Side-chain replacements in a nanobody against glutathione S-transferase GST-6.0

A phenylalanine near the end of a helix marked the binding site on glutathione S-transferase GST-6.0 from Pseudomonadota. The starting nanobody met this residue with its CDR1 and CDR2 loops, while CDR3 lay along the target loop just beyond it.

Target sequence: MKLFYKPGACSMAAHILLNEAGAPYLLEKVDTEQGTTETGVSYLTTNPRGYVPALRLDDGAVLTENVAILHWIGEQFPELAPEFNEQPLLRFRQLELLSFLSSELHKAFSPYFSGKTFAEAEQAVIRSRLDAKLGQFNDLLAQGQSYLIADAFSVADAYAFVILNWTNFIGVPLDAWPETKAYVARIAARPSTRKTLQEEGLAA

Starting nanobody: QVQLVESGGGLVQPGGRLRLSCAASGFAFSFNGMQWYRQSPGTERELVAAIAAFGGRTDYGDSVKGRFTISRDNAKTTVYLEMNSLKPEDTATYYCSALDNNDRYWGRGTQVTVSS

Predicted complex (target, then binder):
């Protein structure tokens, strides 16, 4: 398998999971603005929409869209979430969480990465929406859970970590959401996450 | 260790200019937002300016908008604060700051004094 990625982008979730699984894989960095890969090839031949991630499978098929890629990895490496064999509803709880992460939490960060300048009143609305989504995420951890599903690390946690790490990119502190802050630190300390951060150049 | 070292403070007349620099090390600078804060004796630290990673989005405190400009140079791992039209109210210790792994780090600060 080959993962097409951009350092720090949502593609990092698949990178974390491949390291968690101990899977053999190759990495290829994408310059999404130029539409090229680090080997000089046009990325649009791999993904016509130009987004990361894309996952090239061993048979040559290419998966796109982060939620689909993450679900695929979870299905190929069931040892990542052995609890799902005993409780089939958990894979649908995973889809529920991946949908929230993709459509709501991730989207709340999008204005910060658009390159667009916003008026002061718009900036306040953008921040208020982000704060609300961070609060909704924090509520998922309100019972003292260490992880989102069955209190064990799984696919949704990798994606959540990557999104929440963007608070460091934009300078938004997590002190108002202490359960979320502890959660991010817990996932950051995992060997697979540390390896991924180093491989993407986000660790010193 | 994350290290933030400010420089460029000093004494300047009202209406004057200063440029502050903050040399950063010990973290992946180009992936972190950078901020300037300031503090006068007896007050809480207040945000002066912020610059995001990626795309360079900037935010400013109301009292400095239009007078101060934050910028960054990722190759030199340095963030700057260009301060124009300085007022006595701008007198403070200025601190460089960053979030890394969701913990906030501070520089030692540099003094800016605006006085005739």
């Amino acid at each position: 398998m080959k993962l097409f990625y951009k350092p720090g982008a949502c593609s990092m979730a698949a990178h974390i999971l491949l390291n968690e699984a101990g899977a053999p894989y190759l990495l290829e960095k994408v310059d999404t603005e130029q539409g090229t890969t680090e080997t000089g090839v046009s990325y649009l031949t791999t993904n016509p929409r130009g987004y990361v991630p894309a996952l090239r499978l061993d048979d040559g098929a290419v998966l796109t869209e982060n939620v689909a890629i993450l679900h695929w990895i979870g299905e190929q490496f069931p040892e990542l979430a052995p609890e799902f064999n005993e409780q089939p509803l958990l894979r649908f709880r995973q889809l529920e969480l991946l949908s929230f992460l993709s459509s709501e939490l991730h989207k709340a960060f999008s204005p910060y990465f658009s390159g667009k300048t916003f008026a002061e009143a718009e900036q306040a609305v953008i921040r208020s929406r982000l704060d609300a989504k961070l609060g909704q995420f924090n509520d998922l951890l309100a019972q003292g859970q260490s992880y989102l599903i069955a209190d064990a690390f799984s696919v949704a946690d990798a994606y959540a970590f990557v999104i929440l790490n963007w608070t460091n990119f934009i300078g938004v502190p997590l002190d108002a959401w202490p359960e979320t802050k502890a959660y991010v630190a817990r996932i950051a300390a995992r060997p697979s996450t540390r390896k991924t951060l180093q491989e993407e150049g986000l660790a010193a | 260790q994350v290290q933030l070292v400010e420089s460029g403070g000093g004494l300047v007349q009202p209406g004057g200019r200063l440029r502050l620099s903050c040399a950063a090390s010990g973290f992946a600078f180009s992936f972190n937002g950078m901020q300037w804060y300031r503090q006068s004796p007896g007050t809480e630290r207040e945000l002066v300016a912020a610059i995001a990673a990626f795309g360079g989005r900037t935010d400013y405190g109301d009292s400095v908008k239009g007078r101060f400009t934050i910028s960054r140079d990722n190759a030199k791992t340095t963030v700057y604060l260009e301060m124009n039209s300085l007022k006595p109210e701008d007198t403070a210790t200025y601190y460089c700051s960053a979030l890394d792994n969701n913990d906030r780090y501070w520089g030692r600060g540099t003094q800016v004094t605006v006085s005739s």

All structures and binding outcomes described here were computed, and none was tested by experiment. Residues are numbered sequentially along each chain, without an antibody numbering scheme. Each step was made from, and compared with, the best design so far, called the reference.

Step 1. The replacement p.Asp59His altered a CDR2 aspartate that only grazed target Gln123. It left the nanobody a far weaker predicted binder and was discarded. No reliable bound arrangement emerged, and so faint an original contact did not explain the loss.

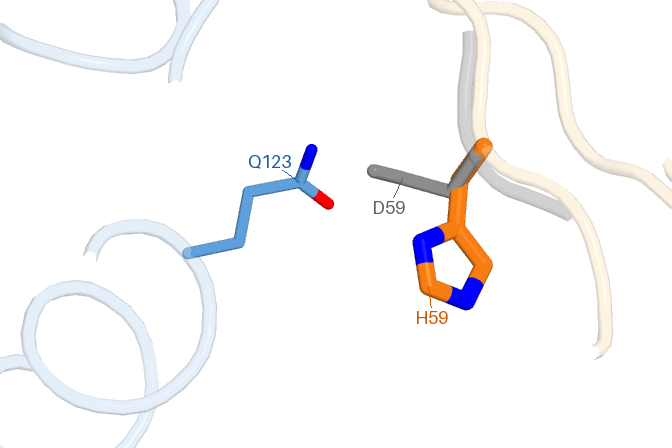
The p.Asp59His variant laid onto the earlier pose, with the old side chain gray, the new one orange and target Gln123 blue. Dashes in these pictures mark polar contacts in a single prediction; the text counts only contacts that most of the models share.

Step 2. In p.Gly33Val + p.Asp103His, the CDR1 glycine had made backbone-to-backbone hydrogen bonds with target Asn168 and Phe169, and the CDR3 aspartate a salt bridge with target Lys181. The pair appeared to impair modelled binding severely and was dropped. The nanobody could not be placed with confidence. Losing the negative charge or crowding the backbone with a β-branched valine could have been responsible.

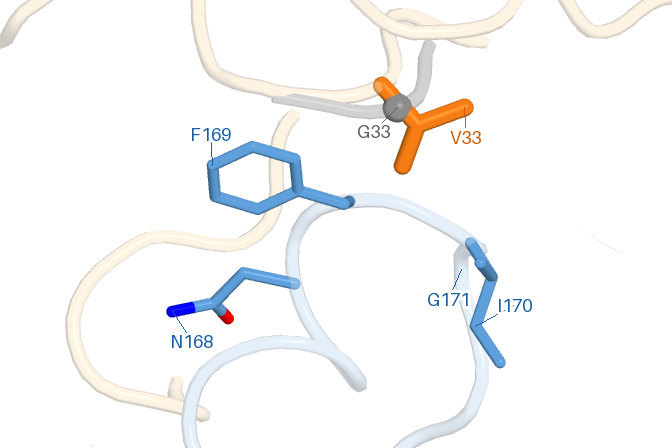
The p.Gly33Val replacement beside target Asn168, Phe169, Ile170 and Gly171.

Step 3. The CDR3 pair p.Asp100Asn + p.Arg104Ser replaced an aspartate that brushed target Asn168 and an arginine that brushed target Gly171 and Pro173. Predicted affinity was greatly diminished versus the reference, which stood. The model yielded no dependable complex. Since neither residue made much contact, their charges may have helped to shape the loop.

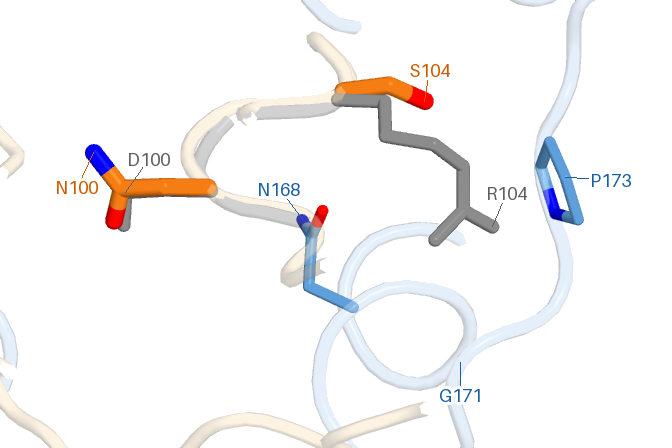
The p.Asp100Asn + p.Arg104Ser pair with target Asn168, Gly171 and Pro173.

Step 4. With p.Ala28Thr, a CDR1 alanine resting against target Leu202 became larger and more polar. The computed binding outlook was negative, and alanine stayed. Threonine kept the packing and added a hydrogen bond to the Leu202 backbone. That bond perhaps failed to repay the cost of stripping water from the hydroxyl.

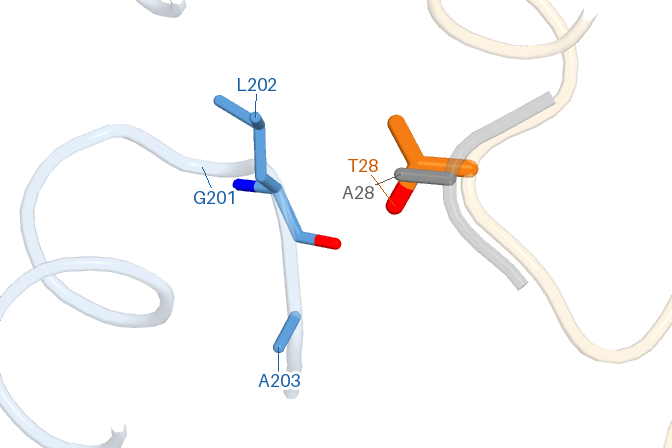
The p.Ala28Thr replacement near target Gly201, Leu202 and Ala203.

Step 5. The replacement p.Gly33Ala added a methyl group where CDR1 paired with the backbone of target Asn168 and Phe169. It left the nanobody a stronger predicted binder and entered the reference. Alanine kept the bond to Asn168, lost that to Phe169 and packed against target Ile170. The nonpolar contact and a less flexible backbone probably outweighed the lost bond.

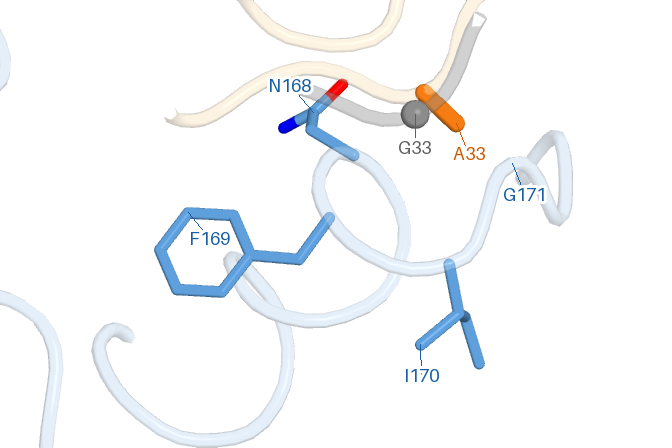
The p.Gly33Ala replacement beside target Asn168, Phe169, Ile170 and Gly171.

Step 6. In p.Phe31Glu, glutamate replaced a CDR1 ring that lay against target Pro7, Phe169, Gly201 and Leu202. The change appeared to impair modelled binding greatly and was rejected. The nanobody adopted a different pose, in which Glu31 had no persistent partner. A carboxylate was presumably ill suited to that nonpolar patch.

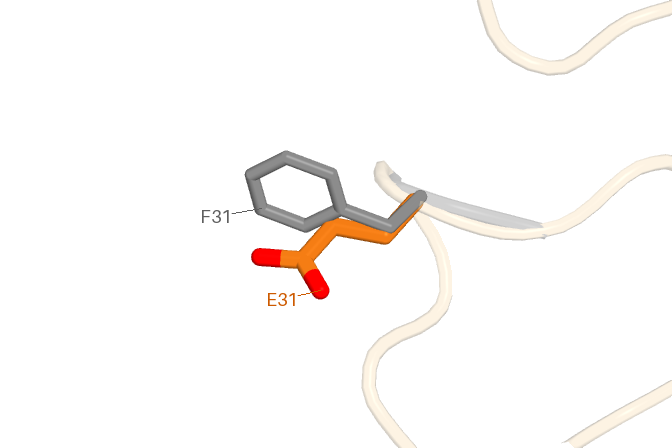
The p.Phe31Glu replacement, with the earlier binder laid onto the new pose.

Step 7. The CDR1 pair p.Phe27Tyr + p.Asn32Ser changed residues in marginal contact with target Ala204 and Asn168, respectively. Predicted affinity fell below that of the reference, which was retained. Both new side chains kept the same faint contacts, so the interface offered no clear explanation.

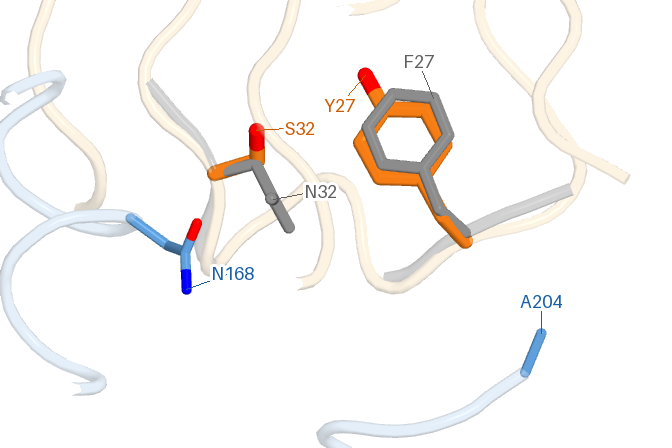
The p.Phe27Tyr + p.Asn32Ser pair with target Ala204 and Asn168.

Step 8. Before p.Phe54Ile + p.Asp103Glu, the CDR2 phenylalanine leaned on target Phe169 and the CDR3 aspartate paired with target Lys181. The computed binding outlook was positive, and both replacements joined Ala33 in the reference. Ile54 packed against target Phe113 as well as Phe169, while Glu103 preserved the salt bridge. A snugger aliphatic fit or the longer reach of glutamate may have helped, but neither was tested alone.

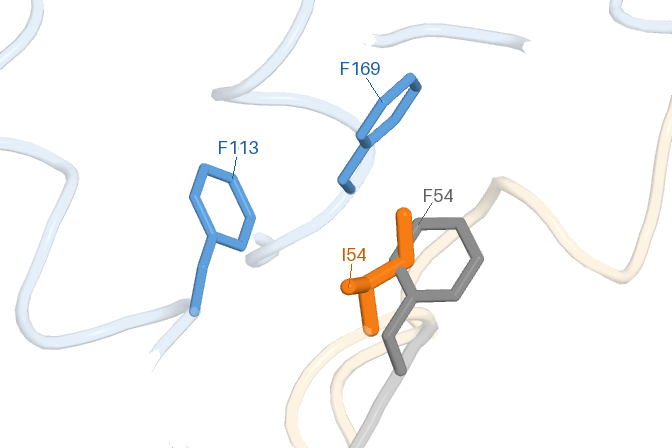
The p.Phe54Ile replacement beside target Phe113 and Phe169.

Step 9. In p.Ala52Thr + p.Asp100Leu, the CDR2 alanine had scarcely reached target Phe169 and Ile170, and the CDR3 aspartate had grazed target Asn168. The pair left the nanobody a much weaker predicted binder and was discarded. Thr52 packed against Ile170, while Leu100 remained peripheral. Binder Ala33 regained its backbone bond to Phe169, but binder Ala53 lost both its bond and its packing there. Either replacement might have distorted its loop.

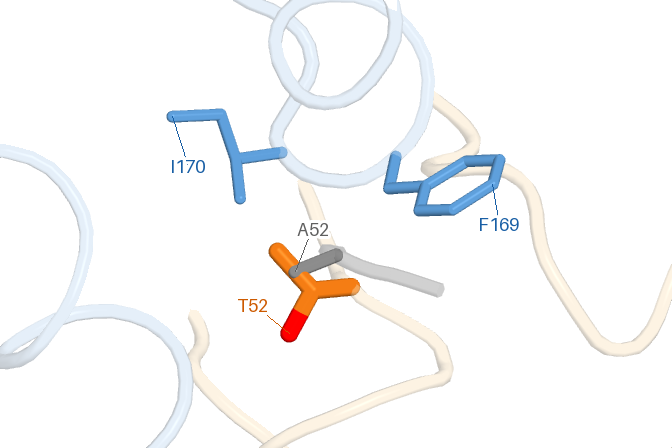
The p.Ala52Thr replacement near target Phe169 and Ile170.

Step 10. The pair p.Ala52Val + p.Asp100Pro revisited those light contacts with target Phe169, Ile170 and Asn168. It appeared to impair modelled binding, and the reference stood. Val52 rested against Ile170, and Pro100 hardly met Asn168. A β-branched residue may have fitted position 52 poorly, or the loss of Asp100 may have masked a useful contact.

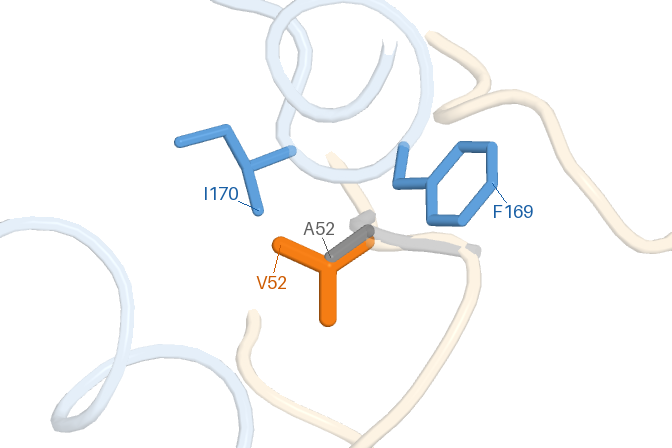
The p.Ala52Val replacement near target Phe169 and Ile170.

Step 11. Made alone, p.Phe27Tyr added a hydroxyl to the CDR1 ring that skimmed target Ala204. Predicted affinity was diminished versus the reference, so phenylalanine stayed. Tyr27 made no lasting target contact, and binder Ala53 lost its packing against target Phe169. This suggested an indirect effect, with Phe27 helping to position the binding loops.

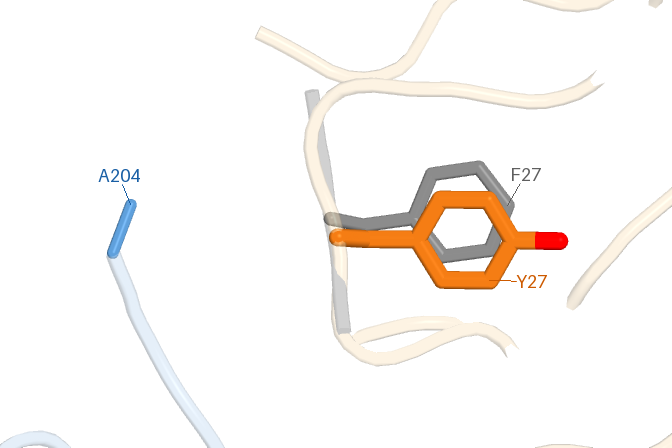
The p.Phe27Tyr replacement with target Ala204.

Step 12. The replacement p.Ile54Trp put an indole ring where the CDR2 isoleucine met target Phe113 and Phe169. The computed binding outlook was negative, and isoleucine was kept. Tryptophan packed against the same partners, so its extra bulk may have been awkward to accommodate while adding little.

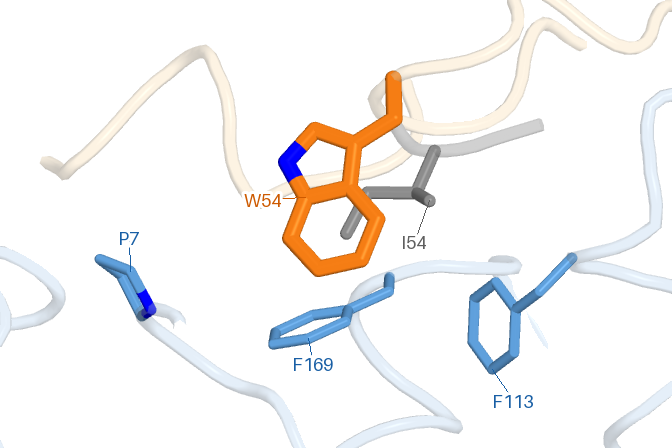
The p.Ile54Trp replacement with target Pro7, Phe113 and Phe169.

Step 13. With p.Ala52Gln, a long polar side chain replaced the CDR2 methyl group that had just reached target Phe169 and Ile170. It left the nanobody a stronger predicted binder and was carried forward. Gln52 packed against Ile170 and hydrogen-bonded to the backbone of target Tyr112. Binder Asn32 gained packing against target Asn168, and binder Ala33 recovered its backbone bond to Phe169. In exchange, binder Ala53 lost its bond and packing with Phe169, and binder Asn102 lost a hydrogen bond to Asn168. Glutamine probably suited the position because its methylenes could cover Ile170 while its amide reached a polar partner.

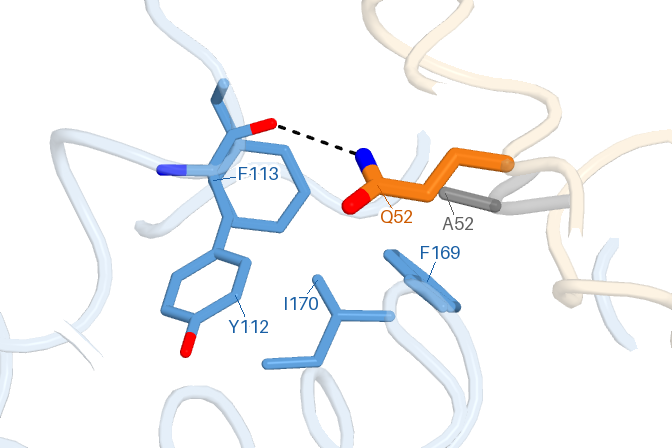
The p.Ala52Gln replacement among target Tyr112, Phe113, Phe169 and Ile170.

Step 14. The replacement p.Ala33Leu enlarged the CDR1 residue that touched target Ile170 and bonded to the backbone of Asn168 and Phe169. It appeared to have essentially no effect on modelled binding, so the reference kept alanine. Leucine preserved those contacts and also reached target Gly171. Size alone therefore seemed an unlikely explanation for the result with valine in step 2.

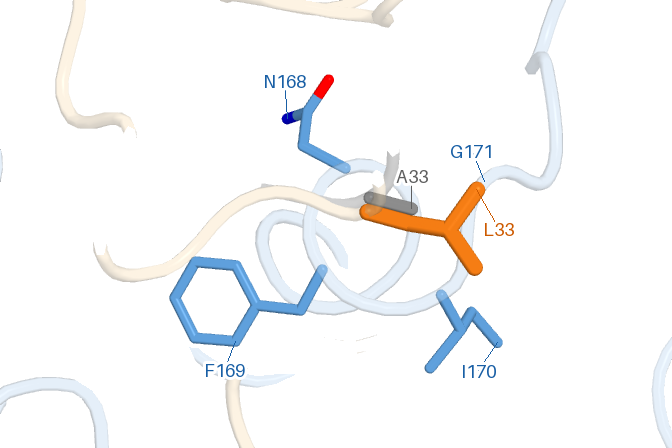
The p.Ala33Leu replacement beside target Asn168, Phe169, Ile170 and Gly171.

Step 15. In p.Phe31Gln + p.Asn101Phe, the CDR1 ring had nestled against target Pro7, Phe169 and Leu202, and the CDR3 asparagine had brushed target Asn168. Predicted affinity dropped far below that of the reference, which stood. Gln31 kept Phe169 and Leu202 but lost Pro7, while Phe101 made a backbone hydrogen bond to Asn168 and packed against target Leu197. Binder Arg57 shifted from target Tyr112 to Gln123, and binder Asn32 and Ile54 lost their packing against Asn168 and Phe169, respectively. Removal of the ring at position 31 was a plausible cause, given step 6, although Phe101 may have contributed.

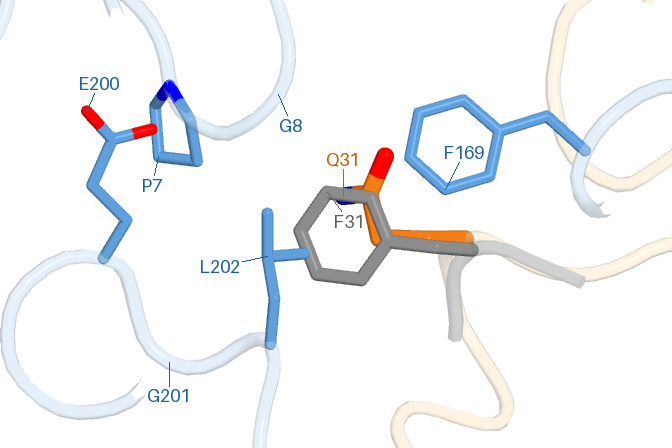
The p.Phe31Gln replacement among target residues including Pro7, Phe169 and Leu202.

The best design overall came from step 13 and carried p.Gly33Ala + p.Ala52Gln + p.Phe54Ile + p.Asp103Glu. It was predicted to bind far better than the starting nanobody, with a confidently modelled interface.

Final nanobody: QVQLVESGGGLVQPGGRLRLSCAASGFAFSFNAMQWYRQSPGTERELVAAIQAIGGRTDYGDSVKGRFTISRDNAKTTVYLEMNSLKPEDTATYYCSALDNNERYWGRGTQVTVSS

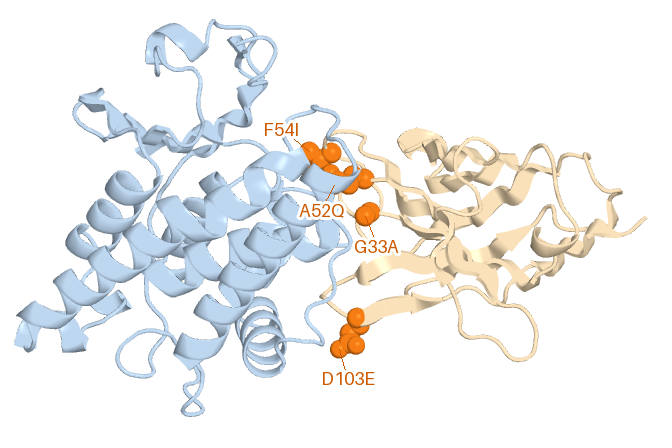
The whole final complex, with the target pale blue, the binder pale orange and side chains that differ from the start as orange spheres.

The predictions favored a binder that surrounded target Phe169 and Ile170 with nonpolar contacts, secured by hydrogen bonds to the target backbone. Binder position 31 did best with phenylalanine against target Pro7, Phe169 and Leu202. Position 33 suited alanine or leucine, which combined backbone pairing with packing against Ile170. Position 52 favored glutamine, long enough to reach target Tyr112, and position 54 preferred compact isoleucine to tryptophan.

In CDR3, the favored designs kept an acid at position 103 opposite target Lys181. They also kept Leu99 against target Gly171, Val172 and Pro173, and Asn102 bonded to target Thr167 and Asn168, although neither was varied.

The predictions disfavored charged or polar residues at binder position 31, tyrosine at 27, threonine at 28 and histidine at 59. Every variant lacking Asp100 also fared worse, though each carried a second replacement. Even residues that hardly met the target were therefore often better preserved, and an added contact alone did not ensure stronger predicted binding.